Side-chain changes at the interface between a nanobody and an Oxalobacteraceae histidine kinase

The target is a histidine kinase from Oxalobacteraceae, possibly a single domain of it: MRKMKSLFAMLGLMAVFSCATAADRGSADDAVALVKKGISLMQKSGKDNLIQEVNGKNPQVLDRDLYLSVWDLKANVLAHGANARMVGKDIIDLKDADGKAFMKEIVTKAASSNSGWVDYKWVDPISKEIQPKSAYFEKVNDTIVSSGYYKAK

The starting binder is a nanobody (VHH): QVQLQESGGGLVQAGGSLRLSCAASGRTIRAYDVGWFRQAPGKEREFVAAIMGMASFTNYADSVKGRFTISRDNAKNTVYLQMNSLKPEDTAVYYCAADSWSGPEGEYDYWGQGTQVTVSS

Here is the predicted structure of the unmutated complex.
Amino acid sequence: MRKMKSLFAMLGLMAVFSCATAADRGSADDAVALVKKGISLMQKSGKDNLIQEVNGKNPQVLDRDLYLSVWDLKANVLAHGANARMVGKDIIDLKDADGKAFMKEIVTKAASSNSGWVDYKWVDPISKEIQPKSAYFEKVNDTIVSSGYYKAK
Amino acid sequence: QVQLQESGGGLVQAGGSLRLSCAASGRTIRAYDVGWFRQAPGKEREFVAAIMGMASFTNYADSVKGRFTISRDNAKNTVYLQMNSLKPEDTAVYYCAADSWSGPEGEYDYWGQGTQVTVSS
Repeated sequence: MRKMKSLFAMLGLMAVFSCATAADRGSADDAVALVKKGISLMQKSGKDNLIQEVNGKNPQVLDRDLYLSVWDLKANVLAHGANARMVGKDIIDLKDADGKAFMKEIVTKAASSNSGWVDYKWVDPISKEIQPKSAYFEKVNDTIVSSGYYKAK
Repeated sequence: QVQLQESGGGLVQAGGSLRLSCAASGRTIRAYDVGWFRQAPGKEREFVAAIMGMASFTNYADSVKGRFTISRDNAKNTVYLQMNSLKPEDTAVYYCAADSWSGPEGEYDYWGQGTQVTVSS
């Protein structure tokens, strides 16, 4: 797949479609970078400022299909870059489409390791369907900042 | 695309009950935040109730709290509005709508055709 354009695309229609889909989506590295950017904004301008930027869908805290979620240590939603109706909800007991208690896992991992990855299924803003998502999270003080990428093919 | 079909409307006496159904096809309803809206003649469409797709949290307009209950049956791909203690001012066309999270916050992308609810004195 790498160098597909330079190798003259004998199967180019499928490869072009796949590349175009991948170009519209953030990678694992992009998700980490967005979380680090959110943490930097919080450290520079305060937690309330980050919350306002995320909930307001400010472009500086969005990257293609990537958005930030901000939680407290009890899994209360402080900010959600894709659906503001989530804000103010206690989601500690929330289960994804497969019954995974992913917020309990995030809070537990954040307490022990400060950062990590959790896989779960969530609504994909591109396809409008429930898709596998891998989320990077990082705890700073009493706050968890997260972004996930969709493993669309 | 998700398609929505309302049913269960009709004529009912004040104090009575109705259950509206919003059957979805084409997509799983759980992927969407789903709302009920209503519009009385000469009035603007107003929010009634909503249920969040993945999180299942509910919200209600103040005028219907304690009387109306929104619910979802994922196996039937259907959202319900149970309407109890109906009043003449509940008379309206009721619409089911779905938000795919693709547009501005609070905008619903997909709408059903509506079902008439008439509450007589």

Residues are numbered sequentially along each chain, not by an antibody scheme. The site includes a helical segment of the target carrying Arg85 and Met86, a loop carrying Lys89 and Ile91, and the strands and loop from Trp122 to Ile130. The binder's CDR1 starts beside target Glu129 and Ile130, while CDR2 and CDR3 each reach both the helical segment and the strands. Nothing here is measured: all structures and effects on binding are computed predictions. Each round is compared with the baseline, the best design up to that point.

Round 1 changes Ala55 to Ser in CDR2, and the predicted effect on binding is neutral. Alanine only grazes target Met86 and Leu94, and serine grazes Leu94 alone, so the position appears peripheral. Ala55 stays.

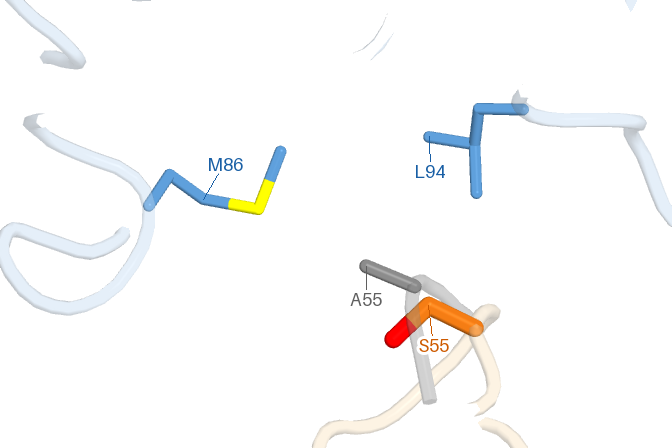
Ala55 to Ser beside target Met86 and Leu94, with the old side chain gray, the new one orange and target residues blue. Dashes in these pictures mark polar contacts in a single prediction; the text follows the consensus of the predictions, so the two can differ.

Round 2 changes Ala31 to Lys in CDR1, and this variant is predicted to bind far less tightly than the baseline. Alanine rests against target Ile130, whereas the lysine variant cannot be placed reliably on the target. A long, charged side chain may not fit here, though no contacts are available to confirm this. Ala31 stays.

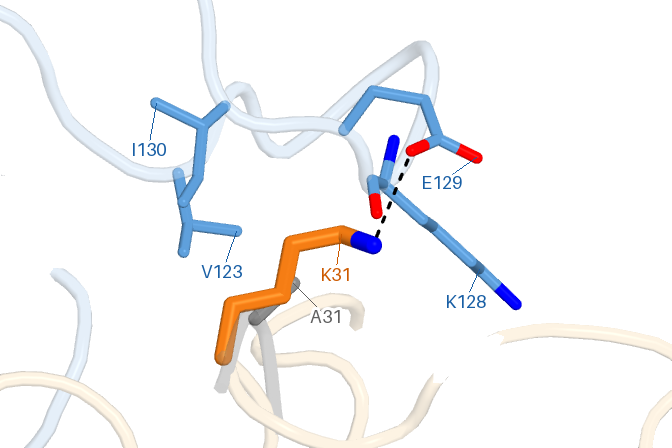
Ala31 to Lys, with target Val123, Lys128, Glu129 and Ile130.

In round 3, following Arg30 to Met in CDR1 and Ser102 to Tyr in CDR3, the complex shows greatly improved predicted binding. Arg30 hydrogen-bonds to the backbone of target Lys95; methionine instead lies against target Asp96, Ala97 and Ile130. Ser102 hardly reaches target Lys128, but tyrosine covers it along with target Ala82, Val123, Asp124 and Pro125, and hydrogen-bonds to the Val123 backbone. Binder Trp101 also gains backbone hydrogen bonds to target Asn83 and Arg85. Both changes plausibly bury more nonpolar surface, and their contributions cannot be separated. Both enter the baseline.

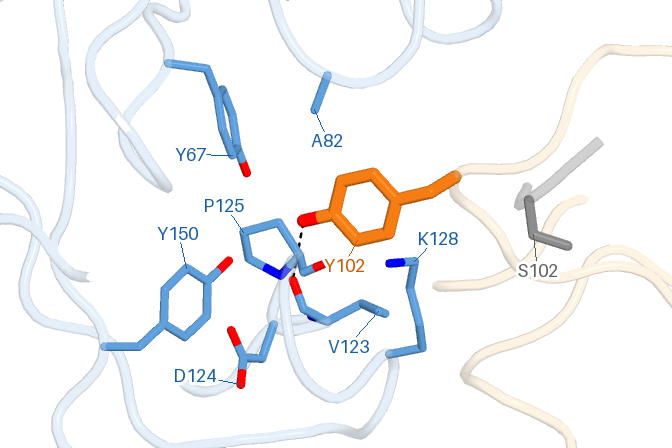
Ser102 to Tyr near target Ala82, Val123, Pro125 and Lys128, with the old binder laid onto the new pose.

Round 4 changes Trp101 to Asn and Pro104 to Glu in CDR3, and the modelled interaction suffers heavily. Tryptophan spans target His80, Ala82, Asn83, Met86, Trp122 and Val123, while asparagine merely brushes target Lys128. Binder position 104 makes little contact in either form, so loss of the large aromatic ring is the likelier cause. Neither change is kept.

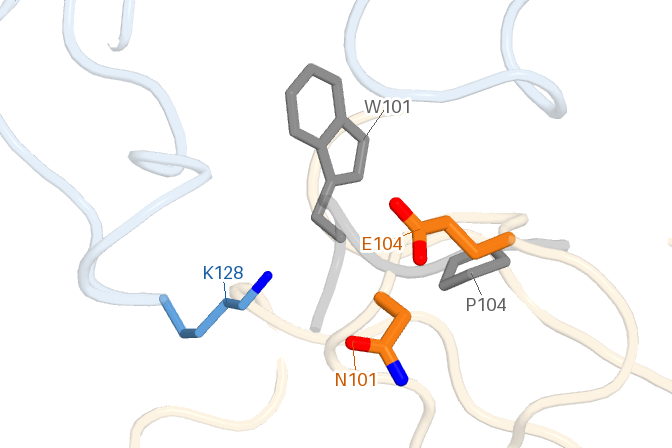
Trp101 to Asn and Pro104 to Glu, with target Lys128 and the old binder laid onto the new pose.

Round 5 changes Asp99 to Arg in CDR3, and the prediction is that it stabilizes binding. Aspartate pairs with target Arg85 in the starting design but has no steady partner in the current baseline. Arginine lies against Arg85 despite their like charges, and binder Glu105 gains a salt bridge to the same residue. Arginines can stack through their flat guanidinium groups, and nearby carboxylates may offset the repulsion. Arg99 is carried forward.

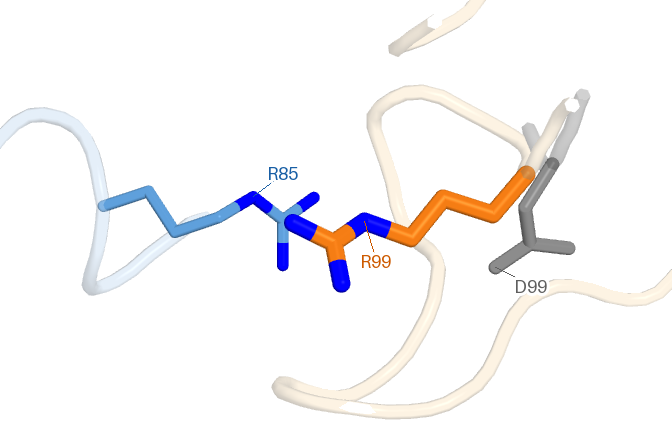
Asp99 to Arg, with target Arg85.

Round 6 changes Met54 to Val in CDR2 and Tyr102 to Trp in CDR3, giving a variant expected to bind much less tightly. Valine still meets target Trp122, Val123 and Ile130. Tryptophan retains most of tyrosine's contacts, including the hydrogen bond, and exchanges target Lys128 for Tyr67. These contacts do not explain so large a loss, and the baseline stands.

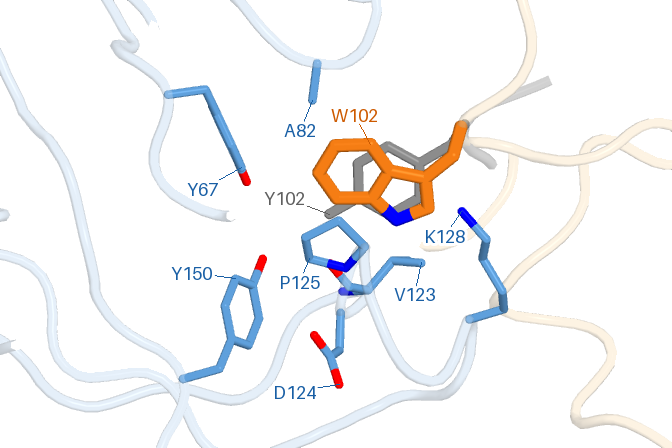
Tyr102 to Trp, with target Tyr67, Ala82, Val123, Pro125 and Lys128.

In round 7, following Asp33 to Trp in CDR1 and Gly103 to Leu in CDR3, predicted binding is severely impaired. Both original residues hold target Arg85, aspartate by a salt bridge and glycine by a backbone hydrogen bond. The variant has no dependable bound arrangement, so lost charge pairing and crowding remain only possible explanations. Both changes are dropped.

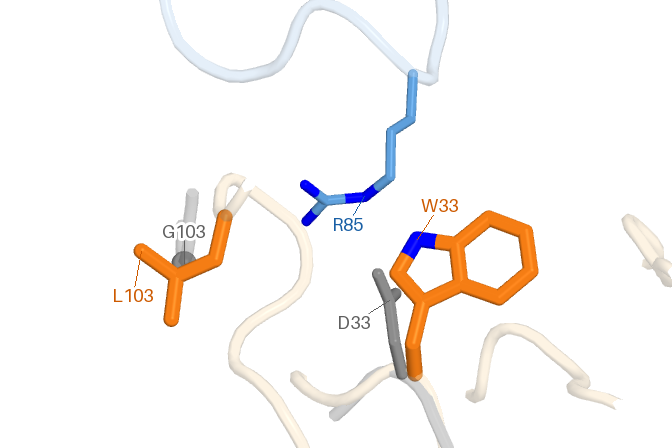
Gly103 to Leu and Asp33 to Trp around target Arg85, with the variant laid onto the earlier design's pose.

Round 8 changes Phe57 to Pro in CDR2, and the predicted interaction suffers. The phenyl ring lies across target Lys89 and Ile91, while proline reaches only Lys89. Losing hydrophobic contact with the isoleucine probably contributes. Phe57 stays.

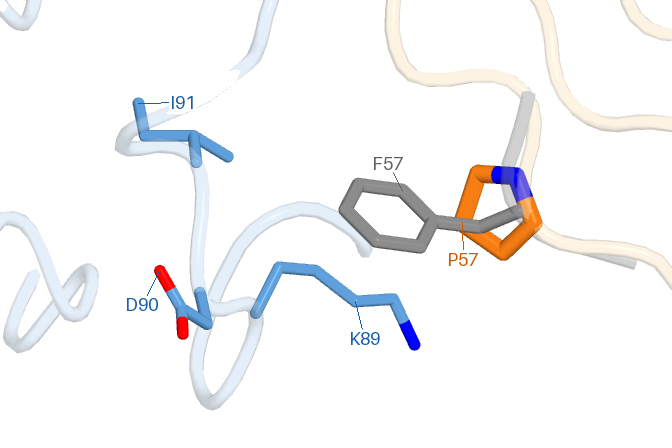
Phe57 to Pro, with target Lys89, Asp90 and Ile91.

Round 9 changes Phe57 to Asp in CDR2 and Trp101 to Thr in CDR3, and the computed effect on binding is strongly destabilizing. Aspartate forms a salt bridge with target Lys89 but leaves Ile91. Threonine keeps a backbone hydrogen bond to target Arg85 but none of tryptophan's packing. The new charge pair apparently cannot replace the lost aromatic surfaces, and neither change is kept.

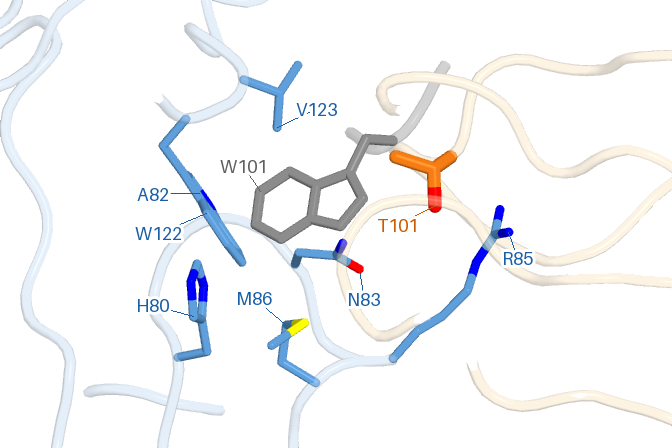
Trp101 to Thr, with target His80, Asn83, Arg85, Met86, Trp122 and Val123.

Round 10 changes Asp33 to Asn in CDR1 and Arg99 to Trp in CDR3, and the variant is predicted to bind less tightly. The salt bridge from Asp33 and the packing from Arg99, both to target Arg85, give way to glancing contacts. This suggests that the charged group around Arg85 matters, without showing which change costs more. The baseline is retained.

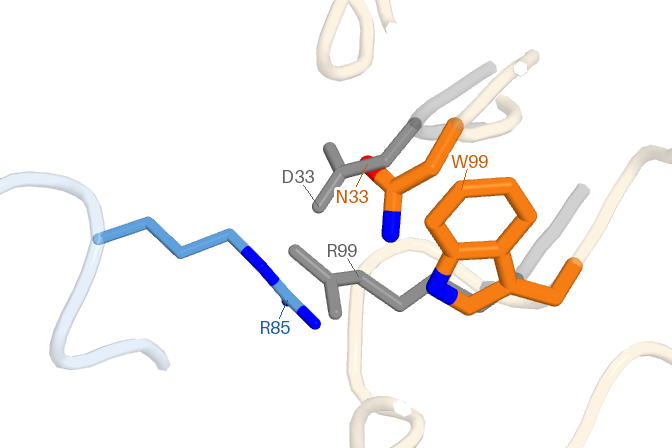
Arg99 to Trp and Asp33 to Asn, with target Arg85.

In round 11, following Ala31 to Tyr in CDR1 and Phe57 to Leu in CDR2, modelled binding is far weaker. In the baseline, alanine sits against target Val123 and Ile130, and phenylalanine against target Lys89 and Ile91. The variant's placement is too uncertain to assign contacts. Crowding at binder position 31 would agree with round 2, although leucine may contribute too. Both changes are discarded.

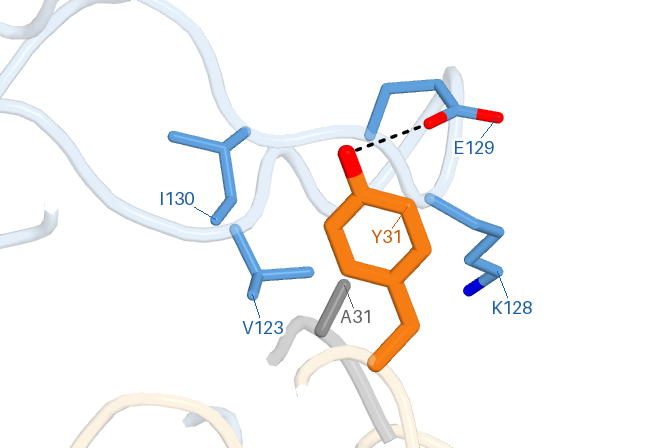
Ala31 to Tyr, with target Val123, Lys128, Glu129 and Ile130.

Round 12 changes Arg27 to Asn and Ala31 to Asn in CDR1, and the computed interaction suffers greatly. Asn27 loses arginine's salt bridge to target Glu129 and its hydrogen bond to the backbone of target Ser127. Asn31 only skims the nonpolar patch where alanine sits. Either the missing charge or the added polarity could be responsible, and neither change is kept.

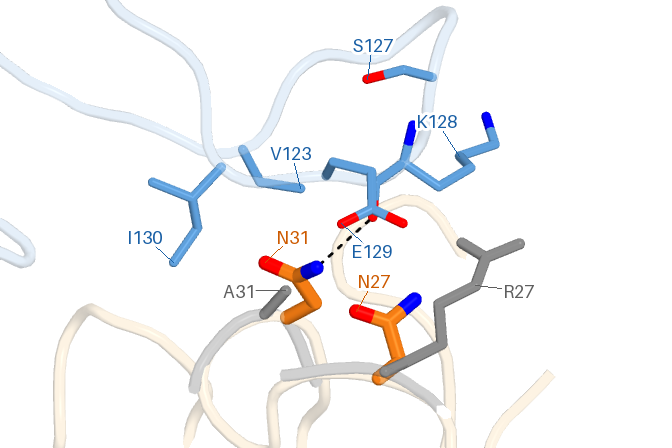
Ala31 to Asn and Arg27 to Asn, with target Val123, Ser127, Glu129 and Ile130.

Round 13 changes Tyr102 to Arg in CDR3, which is predicted to destabilize binding sharply. Arginine still meets target Pro125 and Lys128 but loses Ala82, Val123, Asp124 and the hydrogen bond. It also brings positive charge close to that lysine, which probably compounds the lost packing. Tyr102 stays.

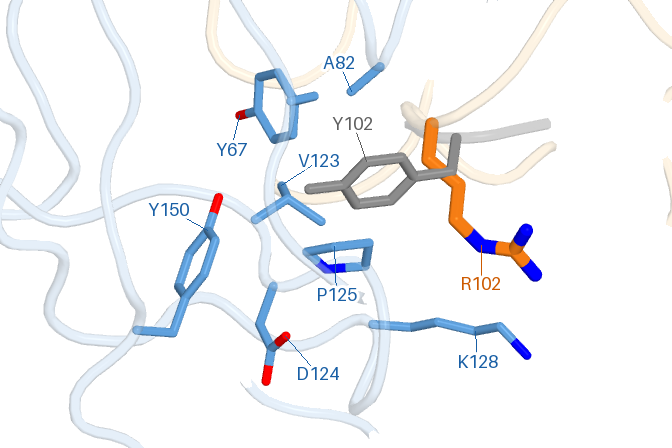
Tyr102 to Arg, with target Ala82, Val123, Asp124, Pro125 and Lys128.

Round 14 changes Tyr102 to Ile and Pro104 to Glu in CDR3, and the variant is expected to bind about as tightly as the baseline. Isoleucine lacks tyrosine's hydrogen bond but still covers target Ala82, Val123 and Pro125, and binder Gly103 gains a backbone hydrogen bond to Ala82. Glu104 lightly touches target Lys57 and Arg85. Nonpolar coverage from binder position 102 thus seems useful even without a ring, and the apparent tolerance of Glu104 points again to Trp101 as the main loss in round 4. The baseline is unchanged.

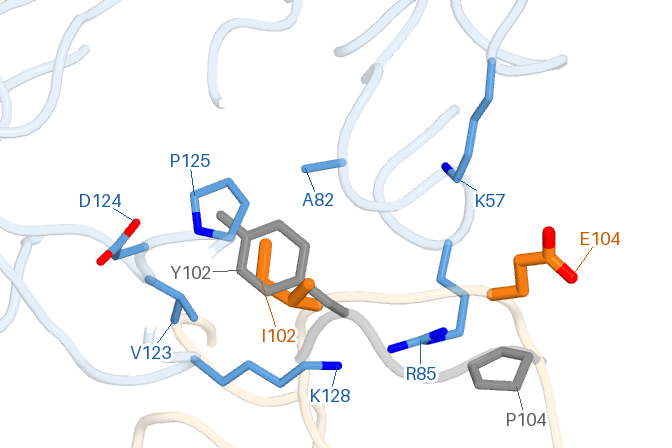
Tyr102 to Ile and Pro104 to Glu, with target Lys57, Ala82, Arg85, Val123 and Pro125.

In round 15, following Arg27 to Lys and Ala31 to Val in CDR1, predicted binding is essentially unchanged. Lysine preserves the salt bridge to target Glu129, though not the hydrogen bond to Ser127, and valine preserves the packing against target Val123 and Ile130. Unlike the asparagines of round 12, these residues conserve charge and nonpolar character, which appears sufficient. Arg27 and Ala31 stay.

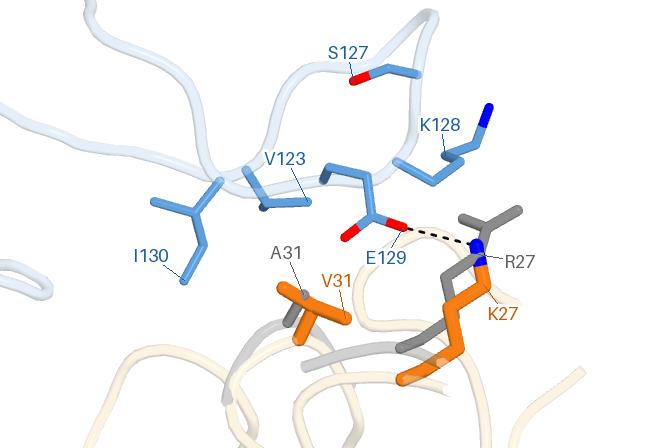
Ala31 to Val and Arg27 to Lys, with target Val123, Ser127, Glu129 and Ile130.

Round 16 changes Gly53 to Ala in CDR2 and Ser100 to Trp in CDR3, and the predicted interaction benefits. Serine scarcely reaches target Arg85 and Lys128, whereas tryptophan lies over target Val123, Pro125 and Lys128 and makes a backbone hydrogen bond to Arg85. Binder Tyr102 meanwhile gives up target Asp124 and Lys128. Binder position 53 has no steady target contact in either form, so tryptophan is the more likely contributor, although alanine could affect loop shape. Both enter the baseline.

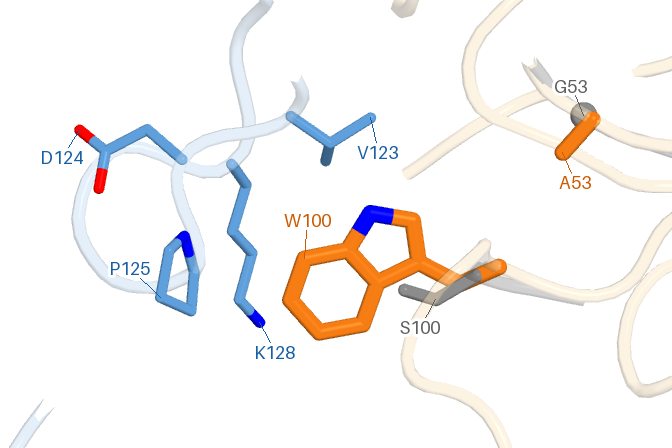
Ser100 to Trp and Gly53 to Ala, with target Val123, Asp124, Pro125 and Lys128.

Round 17 changes Phe57 to Gly in CDR2, and the modelled effect on binding is destabilizing. Without a side chain, the position loses target Ile91 and only grazes Lys89, while binder Met52 no longer rests on target Arg85 and Met86. As in round 8, the ring appears to support this part of the interface. Phe57 stays.

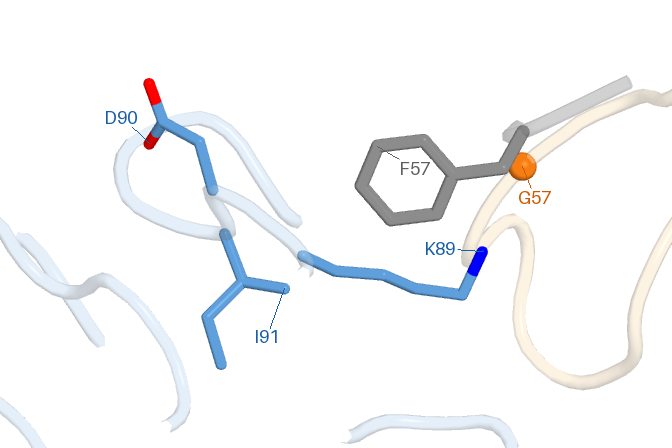
Phe57 to Gly, with target Lys89, Asp90 and Ile91.

The best design is that of round 16, carrying Arg30 to Met, Gly53 to Ala, Asp99 to Arg, Ser100 to Trp and Ser102 to Tyr. Its interface is modelled with confidence, and its predicted binding is far better than that of the starting design. Its sequence is: QVQLQESGGGLVQAGGSLRLSCAASGRTIMAYDVGWFRQAPGKEREFVAAIMAMASFTNYADSVKGRFTISRDNAKNTVYLQMNSLKPEDTAVYYCAARWWYGPEGEYDYWGQGTQVTVSS

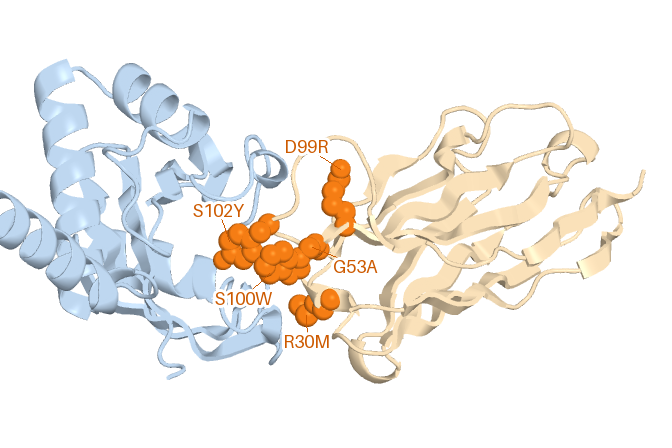
The whole final complex, with the target pale blue, the binder pale orange and side chains that differ from the start as orange spheres.

Against this target, the predictions favor a hydrophobic, largely aromatic CDR3. Binder Trp101 bridges target His80, Met86 and Trp122, while Trp100 and Tyr102 cover target Val123 and Pro125, with isoleucine a plausible alternative to the tyrosine. Target Arg85 is best surrounded by binder Asp33, Glu105 and Arg99, together with hydrogen bonds from the CDR3 backbone, including Gly103. Elsewhere on the binder, the favored designs have a positive charge at 27 for target Glu129, a small nonpolar residue at 31, methionines at 30 and 54 against target Ile130, and phenylalanine at 57 for target Ile91. The predictions argue against bulky or polar residues at binder position 31, small polar residues at 101, arginine at 102, removal of the ring at 57, and changes that disrupt the charge pairing around target Arg85.